The awkward thing about this site is that it asks for two kinds of chemistry at once. The target, a gamma-glutamylcyclotransferase family protein from an unclassified Catenovulum, offers a greasy groove lined with aromatic and aliphatic side chains. Around it lies a polar rim with several acids, a few basic residues and some exposed backbone. A helical minibinder has to fill the first without leaving the charges of the second unanswered. Everything below is the expectation of a structure prediction model, interfaces and outcomes alike; none of it is measured, and real binding may differ.

Target sequence: MTNIFTYGSLMYAPVWQTIVAGNYHSEPACLDGFIRYGVKNEEYPVVKPNPQAQTQGLIYFNVNSQDLTRLDIFEGEYYQRQTKNLVLAKGETIQADCYILKPDYYDISDNLDWSIQKFEQVGLQNFLAKYNGFNAIQSQ

Starting binder sequence: MTAREIVQRLIDEIEEILDFLEDRMREIRRQIRRARRSGSDPDELERLRRENRILHRIVKILRFRLFALERIRDALDAQ

Co-folded model of the target and the binder:
């Protein structure tokens, strides 16, 4: 049982619910000391250390070991899962695991701010089209 | 064949493809580590890194589709 902080595509139900089998409560949370950047030619982001930055996201509570394994497999080699302190909306501090970009892979980052608004408007649809393999039957 | 059996066959086929691709990625990563230690040709190192990025993308997509099939299988088993 592990709390998981998410800050990109996993914040969204069509992505999260594809990967995990269980149902989990979630709350908004803030990760201090990390900045969220885009990934070159991808719709999902990374976080890198930056003492002046904060990253807003979502904690899923008490994720079971099977789903944790699925998340680790999905995130893959670019990330190290690390336990961090997260701040909830009411100011409470809680521990959760976060997927942090490994230094060996910093070059995948475009070093540009990853926009939640752009992802919600366009990026999520593009992600799902690419990853679900939807062949839209547009002419039918 | 039942819908459950069809979904399971697709899962098995994707897992076989993933096994192959992940073996290739492990070999490329070993070559990258050796190239870094030996100070090999920078062009060869960049070629290996590019190939790794391409395979990583393909594997990530297939992992997502595999999990989607698993959710369908779960739903069929719950009926």
């Amino acid at each position: 049982m592990t709390n998981i902080f998410t800050y990109g595509s996993l914040m969204y139900a069509p992505v999260w619910q594809t990967i995990v089998a269980g149902n989990y409560h979630s709350e908004p949370a803030c990760l201090d000391g990390f900045i969220r950047y885009g990934v070159k030619n991808e719709e999902y982001p990374v976080v890198k250390p930056n003492p002046q930055a904060q990253t807003q996201g979502l904690i899923y509570f008490n994720v079971n070991s099977q789903d944790l394994t699925r998340l680790d497999i999905f995130e893959g080699e670019y990330y190290q899962r690390q336990t961090k302190n997260l701040v909830l909306a009411k100011g409470e501090t809680i521990q959760a695991d976060c997927y942090i970009l490994k230094p060996d892979y910093y070059d995948i980052s475009d070093n540009l701010d990853w926009s939640i608004q752009k992802f919600e408007q366009v990026g999520l649809q593009n992600f799902l089209a690419k990853y679900n393999g939807f062949n839209a039957i547009q002419s039918q | 064949m039942t819908a459950r059996e069809i979904v399971q066959r697709l899962i098995d086929e994707i897992e076989e493809i993933l096994d192959f691709l992940e073996d290739r990625m492990r070999e490329i990563r070993r070559q990258i580590r050796r190239a870094r230690r030996s100070g090999s040709d920078p062009d060869e190192l960049e070629r290996l890194r590019r190939e790794n990025r391409i395979l990583h993308r393909i594997v990530k997509i297939l992992r997502f589709r595999l999990f989607a099939l698993e959710r369908i299988r779960d739903a069929l088993d719950a009926q």

The starting design, our first incumbent, makes nearly all its contacts through its second helix. Binder Phe64 and Phe67 fill the greasy groove around target Thr18, Ile19 and Phe74. Binder Arg57 pairs with target Glu42, and binder Glu70 with target Arg70. Binder Arg65 and Arg71 hydrogen-bond to target backbone. From the first helix, binder Arg29 pairs with target Glu77.

The first variant is R53I + R57Y + K60E, all on the second helix. Arg53 only grazes target Tyr78 and Asp107, Arg57 holds its salt bridge to Glu42, and Lys60 lies against Tyr44, Phe74 and Tyr131 while hydrogen-bonding to the backbone of Phe74. As a variant of the incumbent, this is predicted to be a much weaker binder, so the incumbent stays. The model can't place the complex with confidence, so there are no new contacts to read. K60E is a plausible culprit, since it swaps a positive charge for a negative one in a neighbourhood that includes target Glu75.

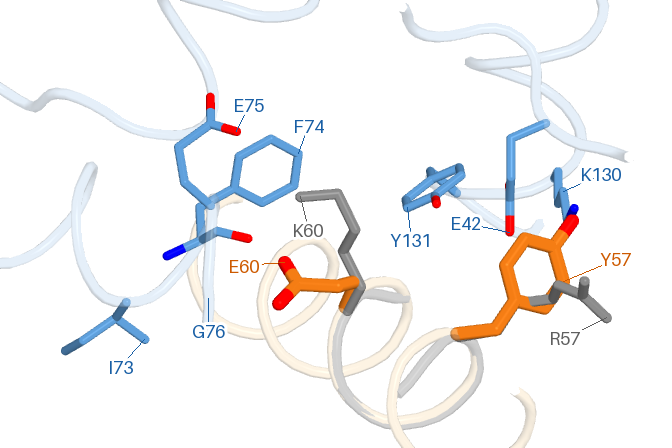
Close-up of R57Y and K60E laid onto the earlier design's pose, near target Glu42, Phe74, Glu75 and Tyr131; old side chains are gray, new ones orange and target residues blue. The close-ups each come from a single predicted structure, whose polar contacts are dashed; some don't hold up in repeat predictions, and the text doesn't count them.

Next comes H56Y + K60R + R65N. In the incumbent, His56 rests on target Glu77 and Tyr78, Lys60 is as described above, and Arg65 hydrogen-bonds to the backbone of Lys130 and Tyr131. Together the mutations appear inconsequential for predicted binding, and the incumbent stays. Tyr56 now hydrogen-bonds to the backbone of target Glu75 and Arg60 forms a salt bridge with Glu75's side chain. Asn65 reaches the backbone of Tyr131 and Gly133. One polar set seems to replace another, which may be why little changes.

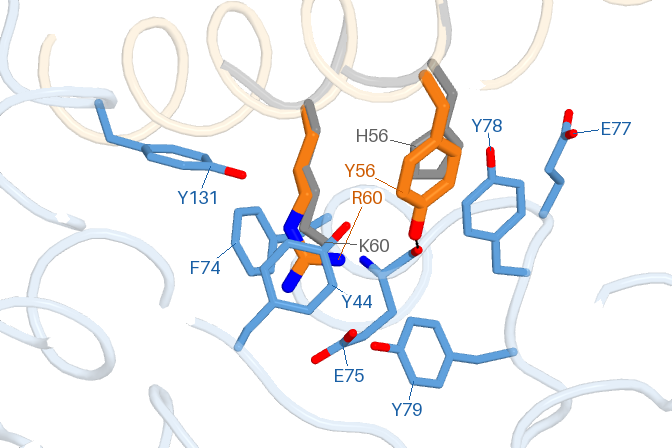
Close-up of H56Y and K60R, with target Tyr44, Phe74, Glu75, Tyr78 and Tyr131.

F67K + A68E + R71S works further along the same helix. Phe67 sits against target Thr18, Ile19, Arg70, Ile73 and Phe74; Ala68 has only a slight touch on Thr18; Arg71 hydrogen-bonds to the backbone of Thr18 and Ile19 and covers Val20 and Ala21. Think of this trio as a large predicted downgrade, not carried forward. The predicted complex loses its definition. F67K probably hurts, as it trades an aromatic ring for a positive charge beside target Arg70.

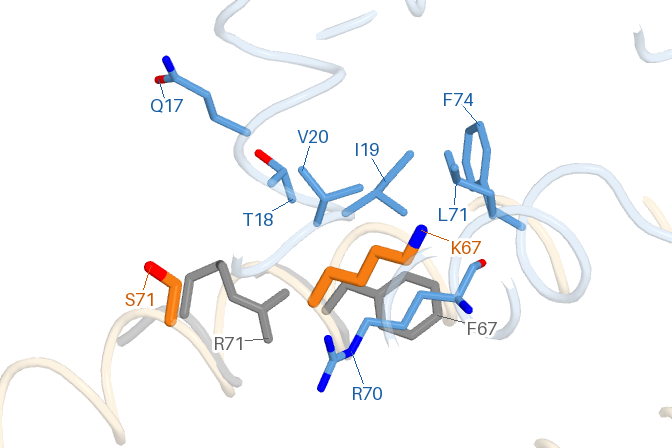
Close-up of F67K and R71S laid onto the earlier design's pose, with target Thr18, Ile19, Arg70 and Phe74.

Now R57K + F64V + F67W + D74N. Arg57 pairs with target Glu42, Phe64 fills the space between Val15, Thr18, Ile19, Phe74, Phe127 and Tyr131, Phe67 sits next to it in the groove, and Asp74 lightly brushes Ala21. As a variant of the incumbent, this is predicted to be a far weaker binder, and it is dropped. Again no reliable pose emerges. R57K keeps its charge, so suspicion falls more naturally on the groove, where F64V removes an aromatic ring and F67W adds bulk, though nothing here separates the two.

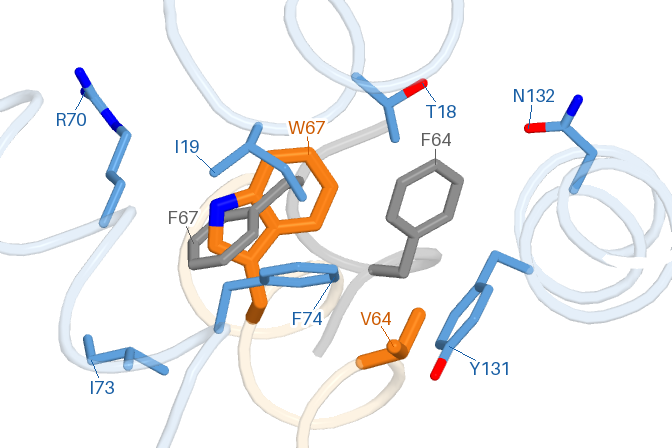
Close-up of F64V and F67W, with target Thr18, Ile19, Arg70, Phe74 and Tyr131.

R53F + H56Y + F67T + R71H touches both ends of the contact surface. Arg53 has little contact to lose, His56 rests on target Glu77 and Tyr78, Phe67 is in the groove, and Arg71 holds the backbone of Thr18 and Ile19. The combination appears strongly detrimental to predicted binding, and the incumbent stands. The interface isn't resolved with any confidence. The likeliest loss is at position 67, where threonine is too small to cover what phenylalanine covers, but R71H could contribute as well.

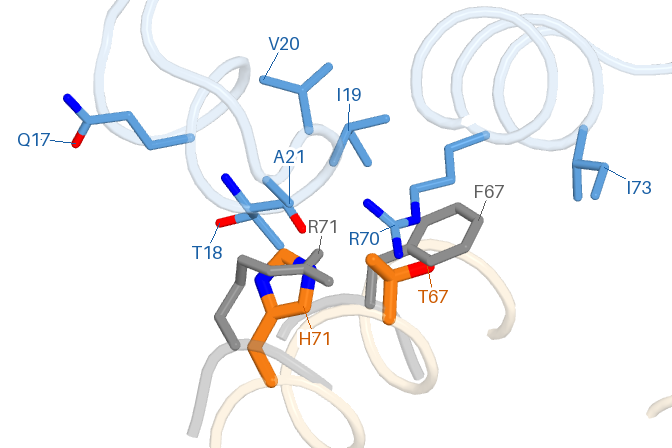
Close-up of F67T and R71H, with target Thr18, Ile19, Val20, Arg70 and Ile73.

The next variant is R63F + F64Y + F67N + R71E. Arg63 lies against target Ile73, Phe64 and Phe67 occupy the groove, and Arg71 grips the backbone of Thr18 and Ile19. Think of it as a severe predicted downgrade, and it goes no further. The model offers no trustworthy arrangement. F67N puts a polar amide where an aromatic ring had met Ile19, Ile73 and Phe74, which probably costs a good deal; the other three mutations can't be judged separately.

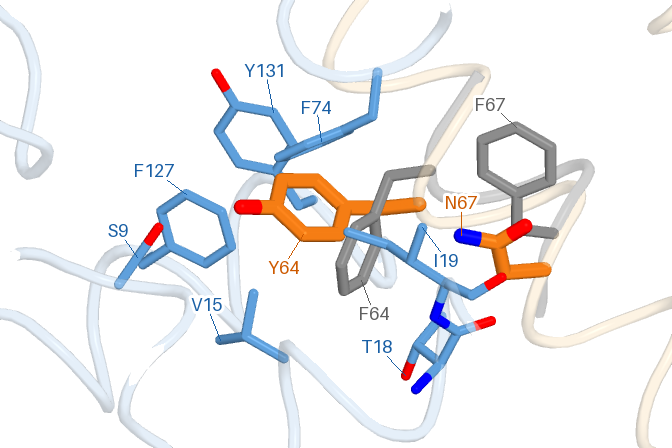
Close-up of F64Y and F67N laid onto the earlier design's pose, with target Val15, Ile19, Phe74, Phe127 and Tyr131.

F64K + R65F + F67W + E70R follows. Phe64 and Phe67 are the groove pair, Arg65 hydrogen-bonds to the backbone of target Lys130 and Tyr131, and Glu70 forms a salt bridge with target Arg70. As a variant of the incumbent, this is predicted to be a much weaker binder, so nothing changes. No dependable pose comes out. The charges alone suggest trouble: E70R turns an attraction to target Arg70 into a repulsion, while F64K brings a charge to a mostly greasy pocket.

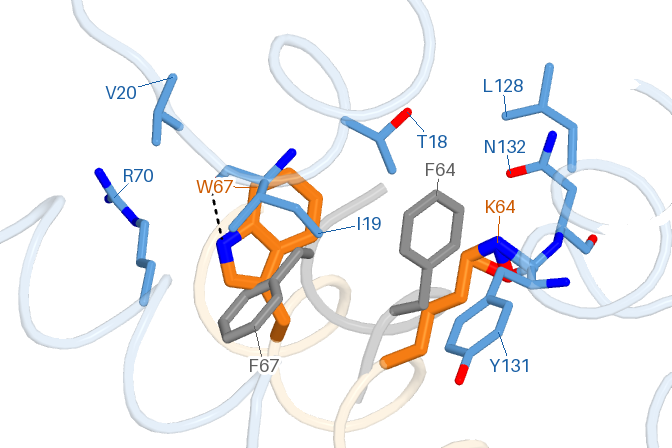
Close-up of F64K and F67W, with target Thr18, Ile19, Arg70 and Tyr131.

Then N52R + R53F + H56Y, clustered at the start of the binding stretch. Asn52 hydrogen-bonds to target Glu77, Arg53 makes only glancing contact with Tyr78 and Asp107, and His56 rests on Glu77 and Tyr78. The trio appears beneficial to predicted binding and becomes the new incumbent. Phe53 now meets target Val39, Tyr78 and Ile108, with its own backbone hydrogen-bonding to Tyr78. Tyr56 hydrogen-bonds to the backbone of Glu75, and Arg52 moves onto Tyr105. The best guess is that R53F matters most, because it gives a nearly idle position a greasy partner. R53F and H56Y also sat in the failed variant with F67T and R71H, which points the blame there toward the latter two.

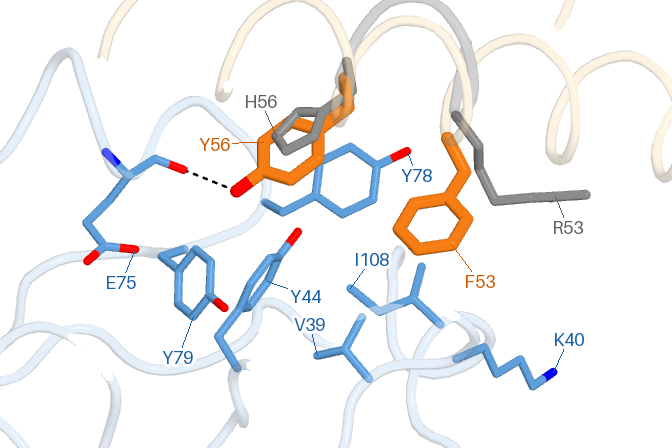
Close-up of R53F and H56Y, with target Val39, Glu75, Tyr78 and Ile108.

On this new background, take K60R + R65N + A68G. Lys60 now has a salt bridge to target Glu75 as well as its contacts with Tyr44 and Phe74, Arg65 holds the backbone of Lys130 and Tyr131, and Ala68 has a marginal contact with Thr18. Think of this set as a neutral edit in predicted binding; the incumbent stays. Arg60 keeps the salt bridge and also reaches Tyr131, while Asn65 keeps only the Tyr131 backbone bond. Arginine for lysine preserves the charge, which fits the small effect.

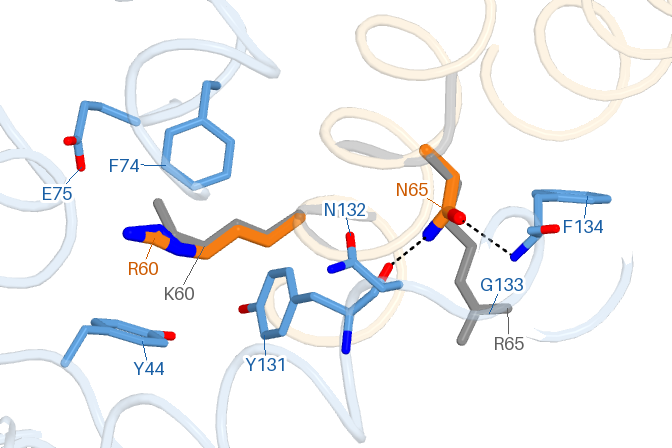
Close-up of K60R and R65N, with target Tyr44, Phe74, Glu75 and Tyr131.

F53M + F64V + F67W changes three aromatic positions. Phe53 covers target Val39, Tyr78 and Ile108, and Phe64 and Phe67 fill the groove. As a variant of the incumbent, this is predicted to be a far weaker binder, and it is set aside. The pose is lost. F64V and F67W already appeared together in an earlier failure, so the likely problem is again the groove, with the part played by F53M unknown.

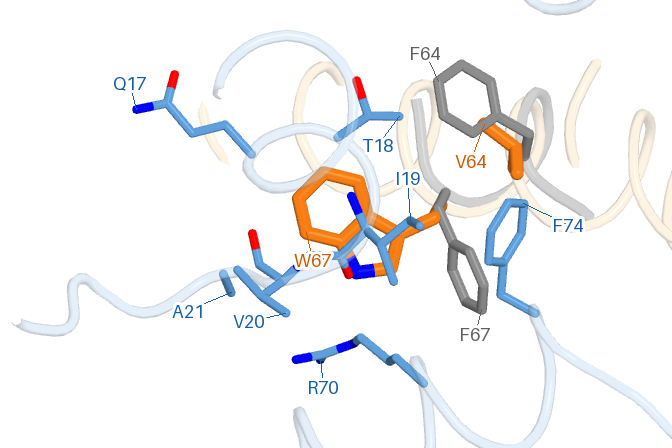
Close-up of F64V and F67W laid onto the earlier design's pose, with target Thr18, Ile19, Arg70 and Phe74.

D23P + R57S + K60R comes next. Asp23, on the first helix, has no lasting target contact; Arg57 pairs with Glu42 but sits near the like-charged Lys130; Lys60 pairs with Glu75. The set appears inconsequential for predicted binding, and the incumbent remains. Ser57 just reaches Glu42, yet binder Phe53 now leans on Glu42, and Arg60 adds a hydrogen bond to Tyr131. These gains may offset the lost salt bridge.

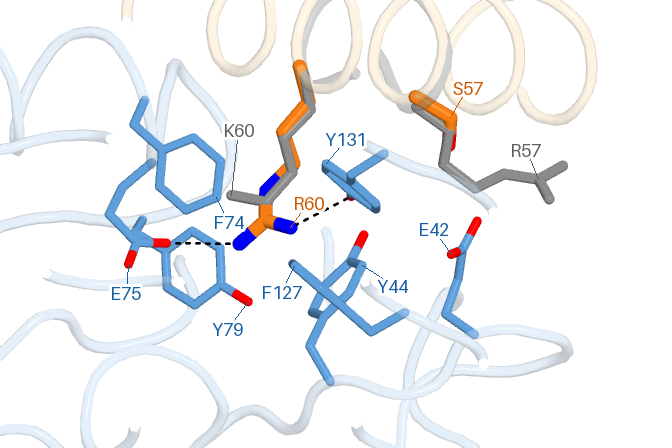
Close-up of R57S and K60R, with target Glu42, Tyr44, Phe74, Glu75 and Tyr131.

R57S + K60R + R63Y + A68G reuses two of those mutations. Arg57 and Lys60 start as before, Arg63 hydrogen-bonds to the backbone of target Ile73 and lies against it, and Ala68 is again marginal. Think of this as a predicted upgrade: it becomes the new incumbent. Tyr63 keeps its contact with Ile73 but gives up the hydrogen bond. Arg60 holds Glu75 and Tyr131, and binder Glu70 regains its salt bridge with target Arg70. R57S and K60R were neutral alongside D23P, so R63Y is a reasonable suspect for the gain, perhaps because an aromatic ring suits Ile73, but no variant isolates it.

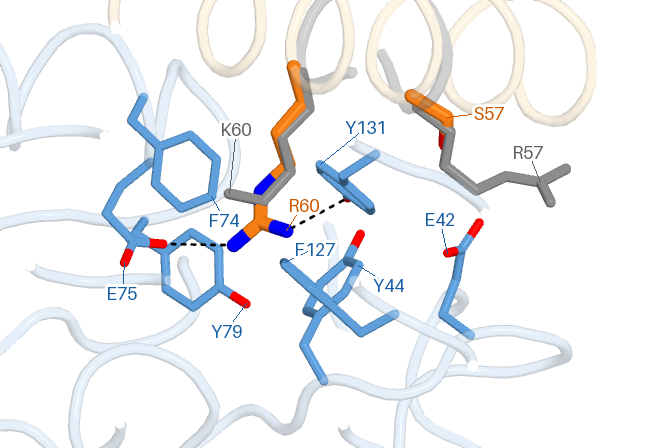
Close-up of R57S and K60R, with target Glu42, Tyr44, Phe74, Glu75 and Tyr131.

F64E + R65Y + R71L goes back to the groove and its edge. Phe64 touches target Val15, Thr18, Ile19, Phe74, Phe127 and Tyr131, Arg65 holds the backbone of Lys130 and Tyr131, and Arg71 that of Thr18 and Ile19. As a variant of the incumbent, it is predicted to be a much weaker binder and is rejected. The binder settles in a different pose, where Glu64 pairs with target Arg70 and neither Tyr65 nor Leu71 has a steady contact. An acid is a poor match for the greasy pocket, which may help explain the shift.

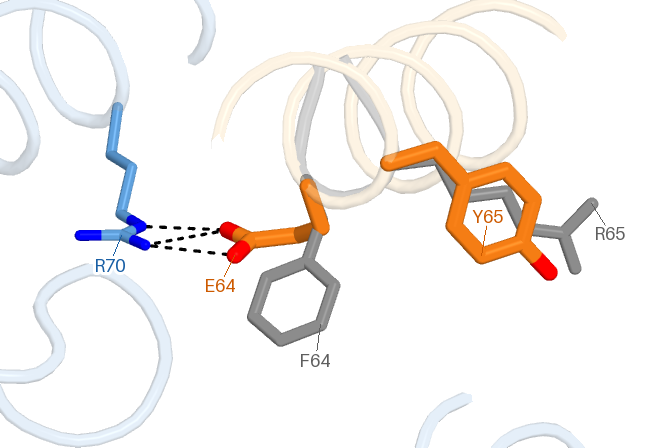
Close-up of F64E and R65Y, with the old binder laid onto the new pose and target Arg70 shown.

Y56V + R60K + F64I is a gentler-looking set. Tyr56 hydrogen-bonds to the backbone of target Glu75, Arg60 pairs with Glu75 and bonds to Tyr131, and Phe64 fills the groove. It appears strongly detrimental to predicted binding, so the incumbent stays. This time there is a pose to examine: Val56 can't make the hydrogen bond, Lys60 loses the salt bridge, and Ile64 no longer meets Val15 or Phe127. Smaller side chains probably leave the surface less well covered.

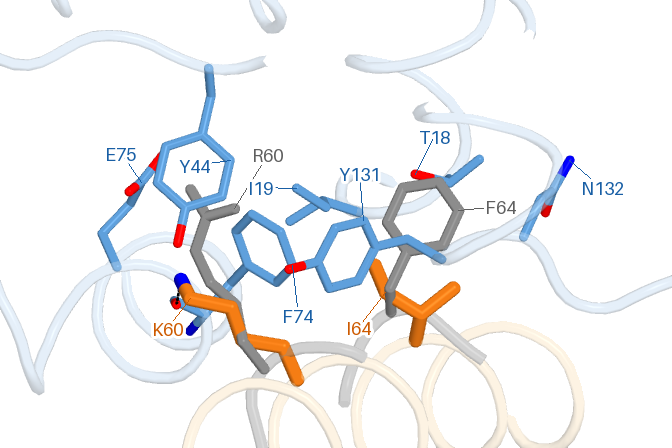
Close-up of R60K and F64I, with target Ile19, Phe74, Glu75 and Tyr131.

R36M + R52H + F64D spans both helices. Arg36, on the first, is only close to target Asp104; Arg52 hydrogen-bonds to Tyr78 and rests on Tyr105; Phe64 is in the groove. Think of it as a large predicted downgrade, not kept. No settled interface is predicted. F64D is the natural suspect, replacing a large aromatic ring with a small, charged side chain in a greasy pocket.

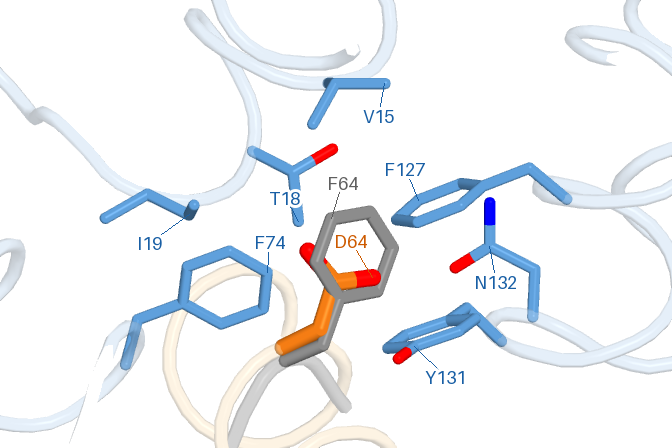
Close-up of F64D laid onto the earlier design's pose, with target Val15, Ile19, Phe74, Phe127 and Tyr131.

Finally, R52N + F53R + R60K + Y63R. Arg52 touches Tyr78 and Tyr105, Phe53 covers target Val39, Glu42, Tyr78 and Ile108, Arg60 pairs with Glu75, and Tyr63 lies on Ile73. As a variant of the incumbent, this is predicted to be a plainly weaker binder, and it is not adopted. Arg53 gains a salt bridge with Asp107 but loses Val39 and Glu42; Lys60 keeps Glu75, and Arg63 regains the Ile73 backbone bond. Added polar contacts evidently don't compensate, perhaps because greasy cover is lost at position 53.

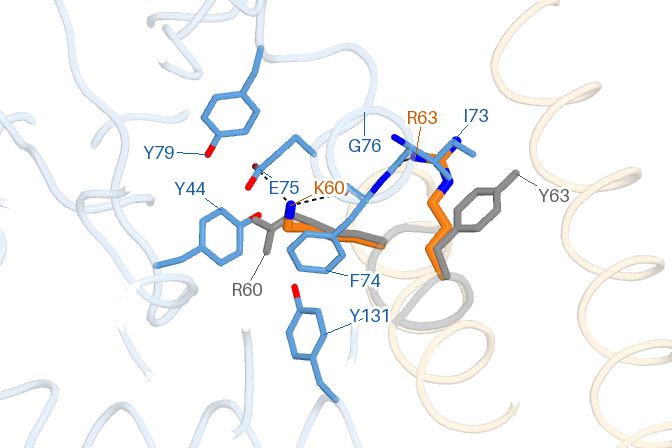
Close-up of R60K and Y63R, with target Tyr44, Ile73, Phe74, Glu75 and Tyr131.

So the best design overall is the incumbent set by R57S + K60R + R63Y + A68G on top of N52R + R53F + H56Y, and it is predicted to bind better than the start.

Final binder sequence: MTAREIVQRLIDEIEEILDFLEDRMREIRRQIRRARRSGSDPDELERLRRERFILYSIVRILYFRLFGLERIRDALDAQ

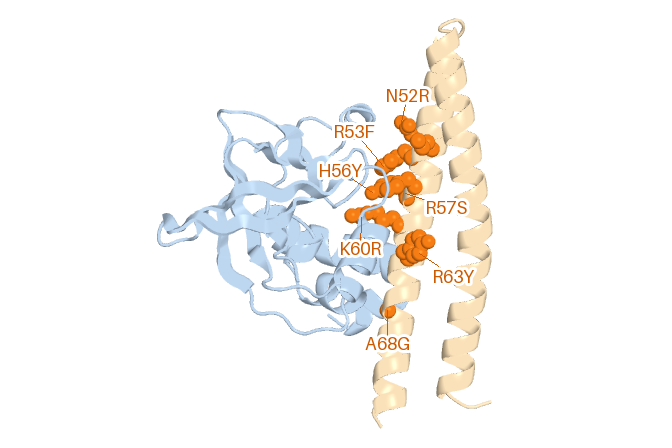
The whole final complex, target pale blue and binder pale orange, with the side chains that differ from the start as orange spheres.

What does this target want, then? The predictions favor phenylalanine at binder positions 64 and 67, against target Ile19 and its neighbours. Every variant that changes either one fares far worse, whether the newcomer is charged, polar, smaller or, at 67, tryptophan. Those mutations always arrive in company, so the size of each effect is uncertain. Position 53 favors phenylalanine over arginine, and position 56 does well with a tyrosine that can reach the backbone of Glu75. Position 60 wants a positive charge near Glu75: lysine and arginine both serve, while the one acid tried there comes with a collapse. Keep Arg71 for the backbone of Thr18 and Ile19, since every variant lacking it does badly, and keep Glu70 opposite target Arg70. Position 65 tolerates asparagine, but the variants with an aromatic there fail. Position 57 can give up its salt bridge for serine, and tyrosine at 63 looks promising but unproven. Above all, avoid putting charge into the groove or trimming the aromatics that fill it.